User: A helical phenylalanine sits among hydrophobic side chains on a bacterial YutG/PgpA domain-containing protein. What does a nanobody need at this site?

Target: MAKEGINLKDLINTALEMYIPHPKLGTKEEMARKLREEFKKTFQDVNVCALVIAGLYLEEAGKKGLIPGLSREEYRKDPVHLIADELLGIQIAQYIAGSRALFEFERFDKKKPGILKGLPPVMDDVIGGLIAGVLVKVCS

Starting nanobody: QLQLVESGGGLVQAGGSLRLSCTASGSTFLMGWFRQGPGKEREFVAYIWVPVDVTYYADSVKGRFTISRDNAKNTLYLQMNSLKSEDTAVYYCAADTPTPRGQHVWGKGTRVTVSS

Modelled complex:
Amino acid sequence: MAKEGINLKDLINTALEMYIPHPKLGTKEEMARKLREEFKKTFQDVNVCALVIAGLYLEEAGKKGLIPGLSREEYRKDPVHLIADELLGIQIAQYIAGSRALFEFERFDKKKPGILKGLPPVMDDVIGGLIAGVLVKVCS
Amino acid sequence: QLQLVESGGGLVQAGGSLRLSCTASGSTFLMGWFRQGPGKEREFVAYIWVPVDVTYYADSVKGRFTISRDNAKNTLYLQMNSLKSEDTAVYYCAADTPTPRGQHVWGKGTRVTVSS
Repeated sequence: MAKEGINLKDLINTALEMYIPHPKLGTKEEMARKLREEFKKTFQDVNVCALVIAGLYLEEAGKKGLIPGLSREEYRKDPVHLIADELLGIQIAQYIAGSRALFEFERFDKKKPGILKGLPPVMDDVIGGLIAGVLVKVCS
Repeated sequence: QLQLVESGGGLVQAGGSLRLSCTASGSTFLMGWFRQGPGKEREFVAYIWVPVDVTYYADSVKGRFTISRDNAKNTLYLQMNSLKSEDTAVYYCAADTPTPRGQHVWGKGTRVTVSS
């Protein structure tokens, strides 16, 4: 059966694409363990859940042409004047790990490592913010 | 196109147990159970964040209901114990997946009737 969707391994491997091993932070294997624990803890926070759900609903609205001022066709082209998805991703990263996570979010948004390339516009930024925040928190 | 098929509903005496199942035809990210009792709006029962197996419950079912998942069967479960008459409802499975084809999806529902 072909694998689909986002699983924990995808989240961890995407984070590890941006991790540079360092003696104080550990090997990729040690970091993977820390990431597994931190992702689980992060989803126990109701604010993270609410922000991720906000992204899911915004994505659906965009796909259906329900965002006032933005047609379905414009949405599918990832319009440059819609920055709400980036703002949401930034806020998720900052909520998880503070202002240093903003720089890491920018790196994830620019490089789109791992699974981020295959995600739709809003969830690309939301999941990117989540992963960037978790990575910064574990490396702090 | 993600599809959800529920099963396991039925008639049960108060204090009894039932186990609901929901089989998904594809990948999921957030899955959950909702219910709609007579004359009421649909309400949240339980969620699971599939990648991390993190669960949430409505206050009214905490300690009595358990949500779980069998990844090999792509099946979501709701174990309902210590059932009360106010648990009588149609129970709906719901799922979300953040892929280009992803969307909010609901099953058709399965009826649970708890008799006194």

Model: That residue is target F43, contacted by binder W49, V52, V54 and Y56. All structures and binding outcomes here are computed, and none is measured. Numbering runs sequentially along each chain, without an antibody scheme. Each design is built on and compared with the baseline, the best design so far.

User: Binder S27 touches target E4, and binder W49 rests on target F43, C49, V52 and I53. Is S27H with W49F bad news for binding?

Model: Yes, predicted binding suffers greatly, and no reliable pose emerges. The smaller ring may underfill that hydrophobic patch, though H27 could also be responsible. The start remains the baseline.

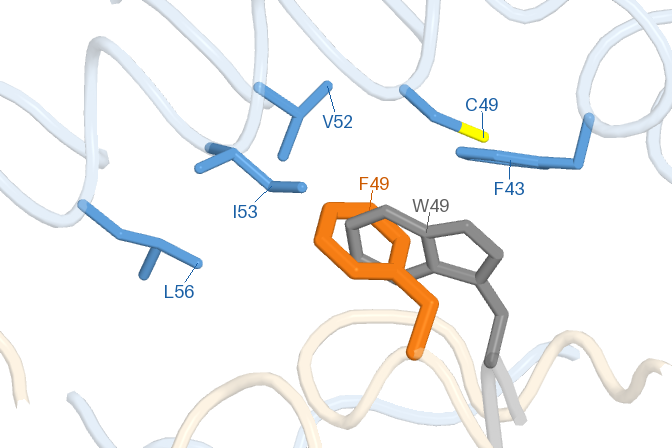
W49F beside target F43, C49, V52 and I53, with the old side chain gray, the new one orange and target residues blue. The close-ups each come from a single predicted structure, whose polar contacts are dashed; some don't hold up in repeat predictions, and the text doesn't count them.

User: Binder D96 lies against target L56, while the backbone of binder G102 hydrogen-bonds to target K63. Is D96L with G102A a neutral change?

Model: No, it is predicted to be very detrimental, leaving the nanobody's placement uncertain. Glycine allows backbone shapes that alanine resists, which may matter here, but neither substitution is tested alone.

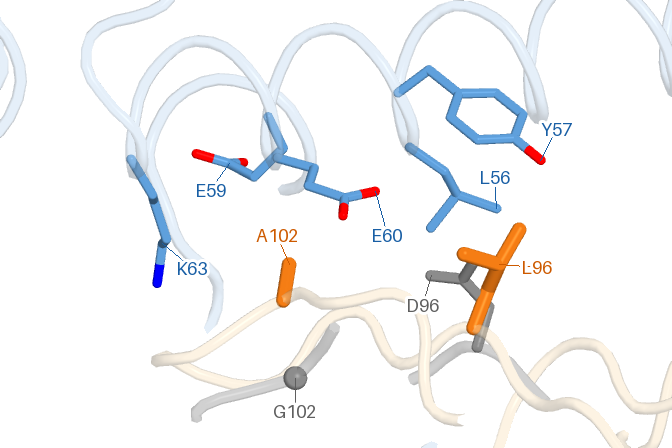
D96L and G102A near target L56, E60 and K63.

User: Binder P100 only grazes target K63, G118 and P120, as binder Q103 does target E60. With P100Y and Q103E, does the nanobody hold on as well as before?

Model: Yes, and even better in the prediction, so this becomes the baseline. Y100 lies against target A2, G118, L119 and P120, hydrogen-bonds to the L119 backbone, and bonds through its own backbone to target K63. E103 has no steady partner. Binder V54 loses target K40, binder H104 loses its packing against target Y57, and binder D96 sits near the like-charged target E60. The added loop contacts may outweigh those costs.

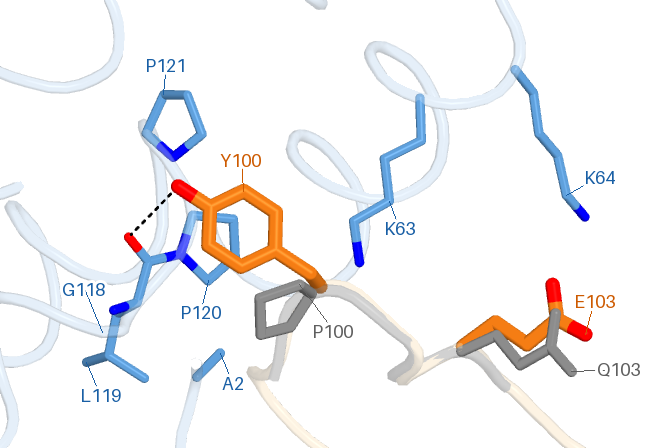
P100Y and Q103E with target A2, K63, L119 and P120.

User: Binder F29 nestles against target I6, V52 and I127, and Y100 has those loop contacts. Is F29L with Y100P bad news?

Model: Yes, modelled binding drops steeply, with no dependable pose. Leucine may fill the hydrophobic patch less fully than phenylalanine, but the tyrosine's removal clouds the cause.

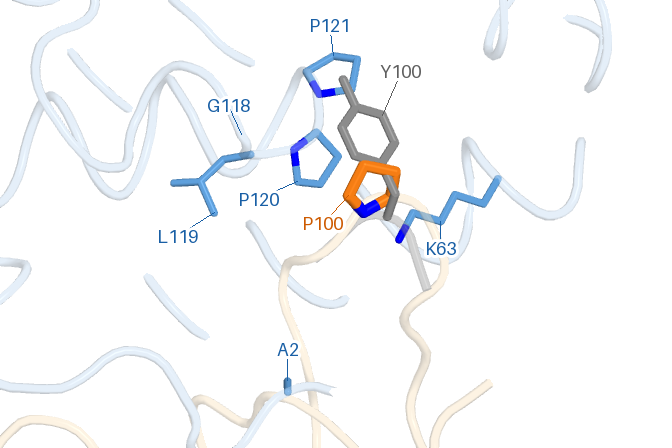
Y100P beside target A2, K63, L119 and P120.

User: Binder P98 touches target I6 and M123, and binder H104 brushes target E60. Are P98L and H104L neutral as far as binding goes?

Model: No, the pair is computed to be highly detrimental. There is no trustworthy structure, so contacts cannot tell us which substitution is responsible.

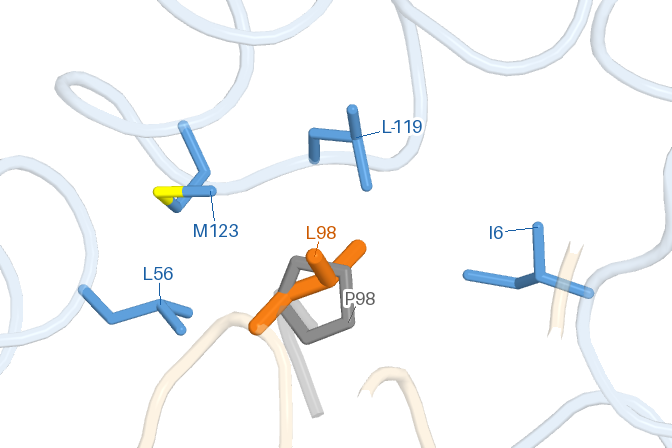
P98L among target I6, L56, L119 and M123.

User: Binder S27 now hydrogen-bonds to the backbone of target E4, and binder R101 forms a salt bridge with that glutamate. Does the design with S27H and R101K hold on as well?

Model: No, it is expected to hold far less well, and its position is unresolved. Histidine may crowd a spot suited to serine, while lysine keeps arginine's charge but has less reach.

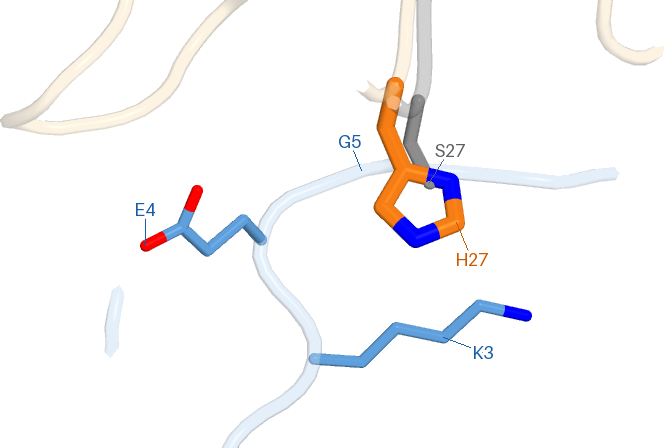
S27H next to target K3, E4 and G5.

User: Binder V52 meets target F39, K40 and F43, and binder G102 still bonds to target K63. Do V52Y and G102E spell trouble?

Model: Yes, predicted binding suffers badly, and no convincing complex forms. Tyrosine may be too bulky for valine's place, or glutamate may strain the backbone where glycine fits.

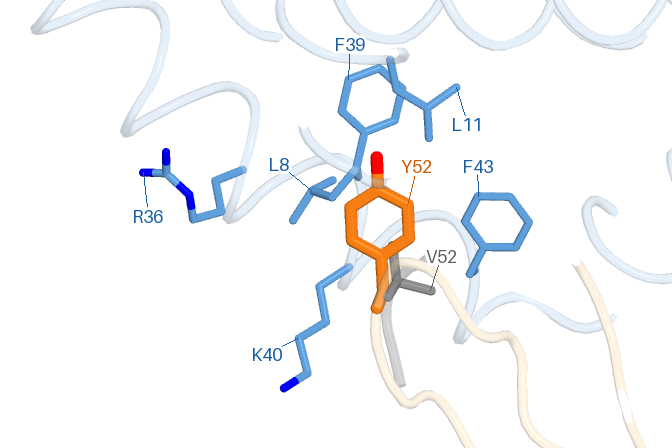
V52Y laid onto the baseline's pose, near target F39, K40 and F43.

User: Binder P98 rests on target I6 and M123, and binder Y100 on the target loop around L119. Is P98S with Y100P neutral?

Model: No, the prediction is much worse, with no settled pose. A small polar serine probably suits those hydrophobic partners poorly, although its effect is not isolated.

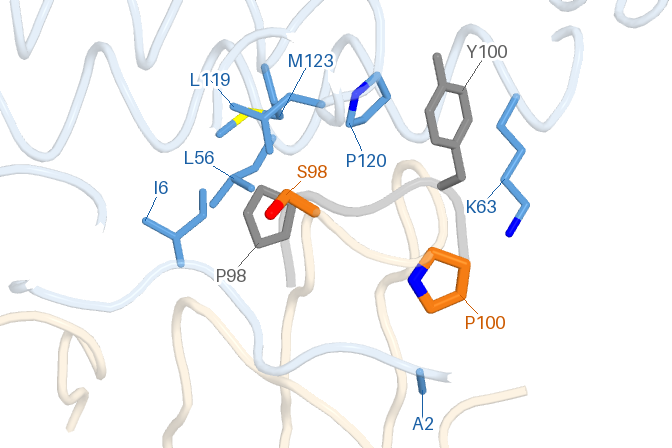
P98S and Y100P with target I6, L119, P120 and M123.

User: Binder D96 touches target L56 close to the negative E60, while binder P98 meets target I6 and M123. With D96F and P98L, is the hold as good as before?

Model: Yes, and the predicted hold is stronger, making this the baseline. F96 lies against target L56 and Y57, and L98 reaches target I6, L119, M123 and I127. Binder F29, V52 and T99 lose their packing against target I6, K40 and E4, respectively. Relieving charge repulsion and covering more hydrophobic surface probably help. Since P98L fares poorly alongside H104L, its company seems to matter.

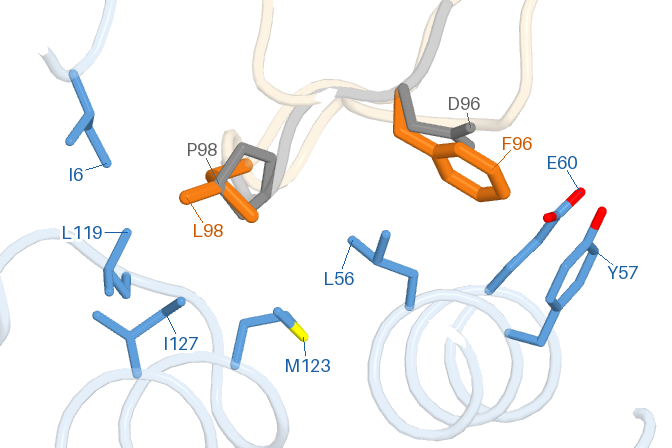
D96F and P98L against target I6, L56, Y57, M123 and I127.

User: Binder V54 contacts target K40, F43 and Q44 in this baseline, and binder F96 has target L56 and Y57. Is V54Y with F96Y bad news?

Model: Yes, computed binding falls sharply, and the pose is unreliable. Position 54 may lack room for a ring, or the hydroxyl at 96 may be buried without a partner.

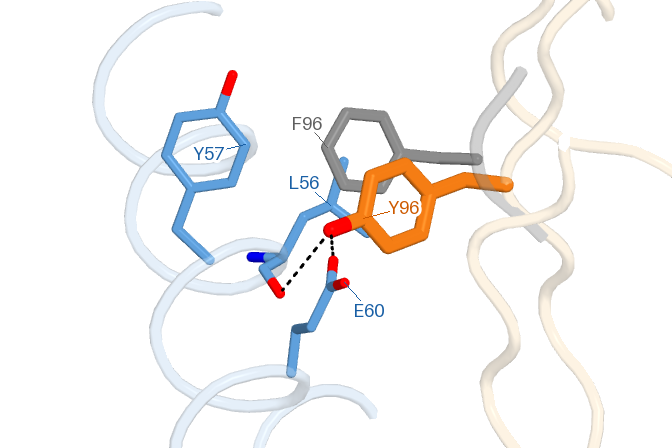
F96Y beside target L56, Y57 and E60.

User: Binder P51 touches target I6 and N7 and shares a backbone hydrogen bond with target L8. Binder T99 skims target K63 and P120. Is P51F with T99G a neutral change?

Model: No, it is modelled as strongly detrimental, without a credible pose. Removing proline and adding glycine both loosen a backbone, which could disorder these binding loops.

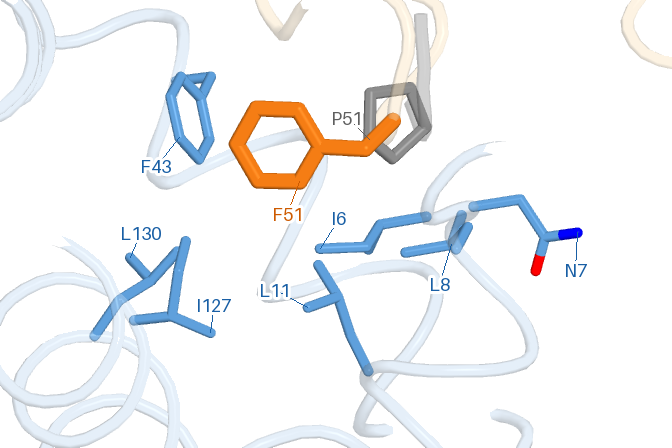
P51F near target I6, N7 and L8.

User: Binder Y100 now rests on target P120 and P121, its backbone bonding to target K63, which binder R101 hardly reaches. Does the design with Y100P and R101D hold on as well?

Model: Yes, and better still by prediction, so both enter the baseline. P100 keeps the backbone bond to target K63, D101 only brushes that lysine, and binder V52 regains target K40. The tyrosine ring appears dispensable here. Aspartate might suit the nearby positive charge better than arginine, but the contacts do not clearly explain the gain.

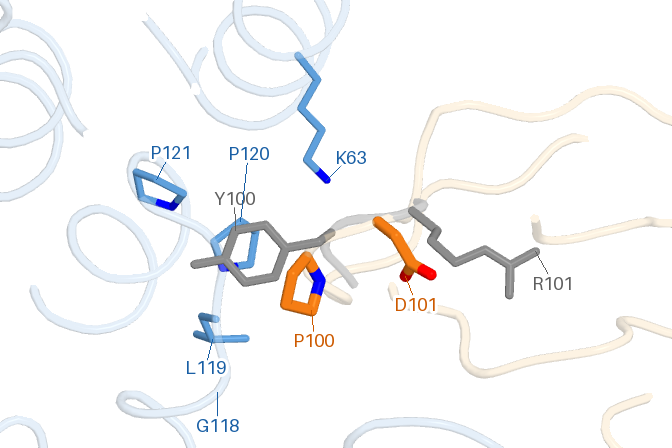
Y100P and R101D with target K63, P120 and P121.

User: Binder G102 retains its backbone bond to target K63, and binder H104 grazes target Y57 and E60. Is G102A with H104V bad news for binding?

Model: Yes, predicted binding suffers heavily. V104 settles against target Y57, but A102 loses the hydrogen bond and only skims target E60 and K63. Every replacement of this glycine has come with a large loss, suggesting that its backbone shape matters.

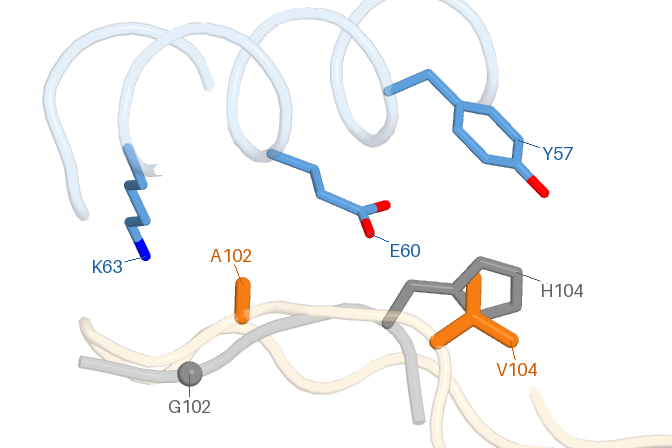
G102A and H104V beside target Y57, E60 and K63.

User: Binder T28 lightly touches target E4, G5 and I6, and binder L30 leans on target I53. Are T28Y and L30I neutral?

Model: No, they are expected to be very harmful, and the complex cannot be placed with confidence. Tyrosine could crowd the target's loop, or isoleucine's branching near the backbone could spoil the fit against target I53.

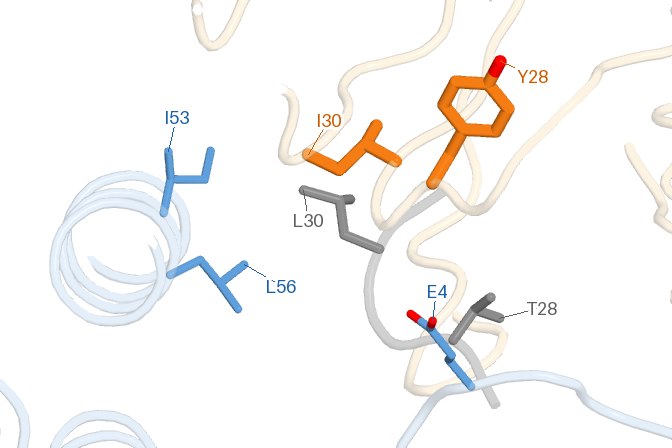
T28Y and L30I near target E4, I53 and L56.

User: Binder Y56 hydrogen-bonds to the backbones of target F43 and Q44 and touches target C49. The backbone of binder T99 now bonds to target K63. Does the hold survive Y56L with T99V?

Model: No, the modelled hold is far weaker. L56 only grazes target C49, V99 only grazes target K63, and binder V52 loses target F39 and K40. Leucine has no hydroxyl to offer the target's backbone, which plausibly explains part of the loss.

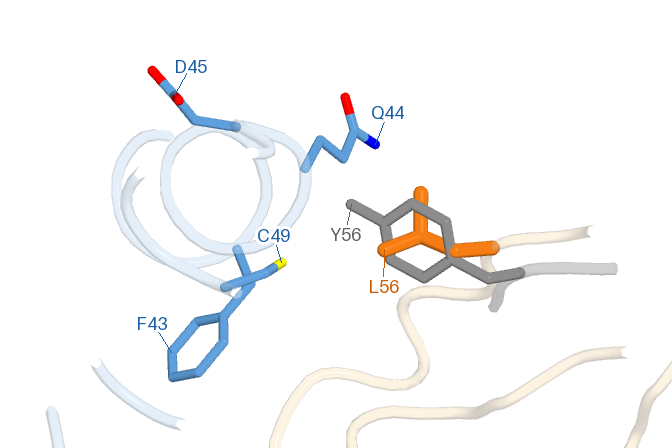
Y56L beside target F43, Q44 and C49.

User: Binder P51 still lies along target I6, N7 and L8, and binder T99 has its bond to target K63. Is P51L with T99D bad news?

Model: Yes, predicted binding is much poorer, with no clear pose. Proline may shape the backbone for its bond to target L8, but both designs that replace it also change T99, so the cause stays open.

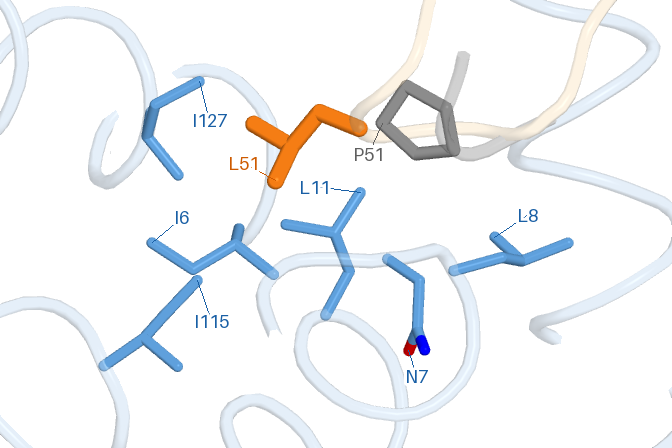
P51L near target I6, N7 and L8.

User: Binder E103 has slight contact with target K64, as binder H104 does with target Y57 and E60. Is E103Q with H104L neutral?

Model: No, it is computed to be detrimental. Q103 brushes target E60, K63 and K64, the L104 backbone bonds to target E60, and binder W49 gains target L56. Those contacts do not explain the decline, though losing a negative charge near the lysines might.

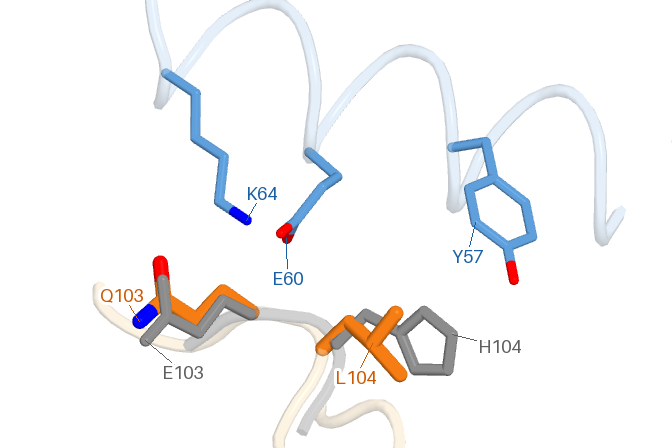
E103Q and H104L with target Y57, E60 and K64.

User: Binder V54 sits against target K40, F43 and Q44, with binder H104 still skimming target Y57 and E60. Does the design with V54I and H104V hold on as well?

Model: No, it is predicted to hold less well. I54 keeps target F43 and Q44 but loses K40, while V104 contacts target E60 and makes a backbone bond to it. Isoleucine may fit less neatly, or histidine may suit this polar edge better.

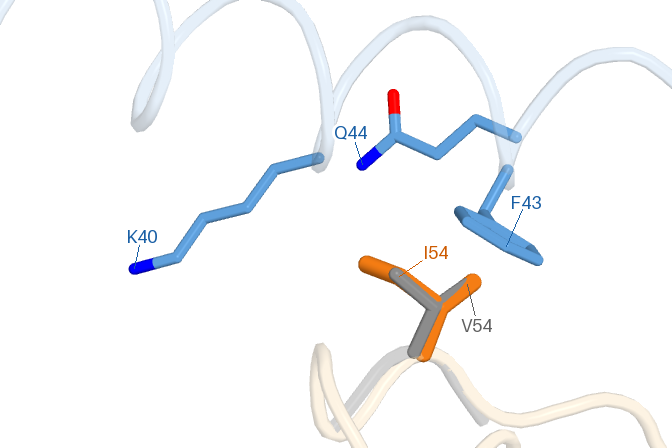
V54I against target K40, F43 and Q44.

User: Which design ranks highest overall?

Model: The one carrying D96F, P98L, R101D and Q103E, with proline again at 100. Its predicted binding is far better than the start's, and its interface is modelled with confidence.

Final nanobody: QLQLVESGGGLVQAGGSLRLSCTASGSTFLMGWFRQGPGKEREFVAYIWVPVDVTYYADSVKGRFTISRDNAKNTLYLQMNSLKSEDTAVYYCAAFTLTPDGEHVWGKGTRVTVSS

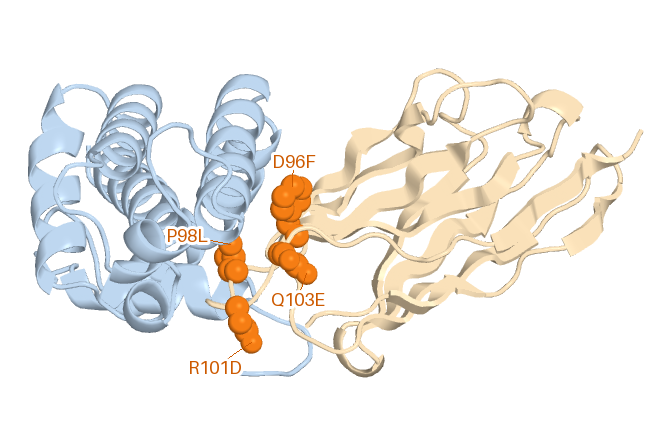
The whole final complex, with the target pale blue, the binder pale orange and side chains that differ from the start as orange spheres.

User: So what does this target want from a binder?

Model: The predictions favor a closely fitted hydrophobic center. Aromatic binder F29 and W49 cover target F43, V52 and their neighbors, binder L30 meets target I53, and compact valines at binder 52 and 54 flank target F43. They also favor phenylalanine at binder 96, against target L56 and Y57, together with leucine at 98, reaching target I6, L119, M123 and I127.

Around that center, they favor hydrogen bonds involving backbone atoms: binder Y56 to target F43 and Q44, a small S27 to target K3, a rigid P51 to target L8, and binder T99, P100 and G102 to target K63. Acidic residues at binder 101 and 103 may complement target K63 and K64.

Designs fare worse with extra bulk at binder 27, 28, 51, 52 or 54, smaller side chains at 29, 49 or 56, a replacement for G102, or an aliphatic residue at 104. Because the substitutions come in pairs, each of these preferences remains an inference.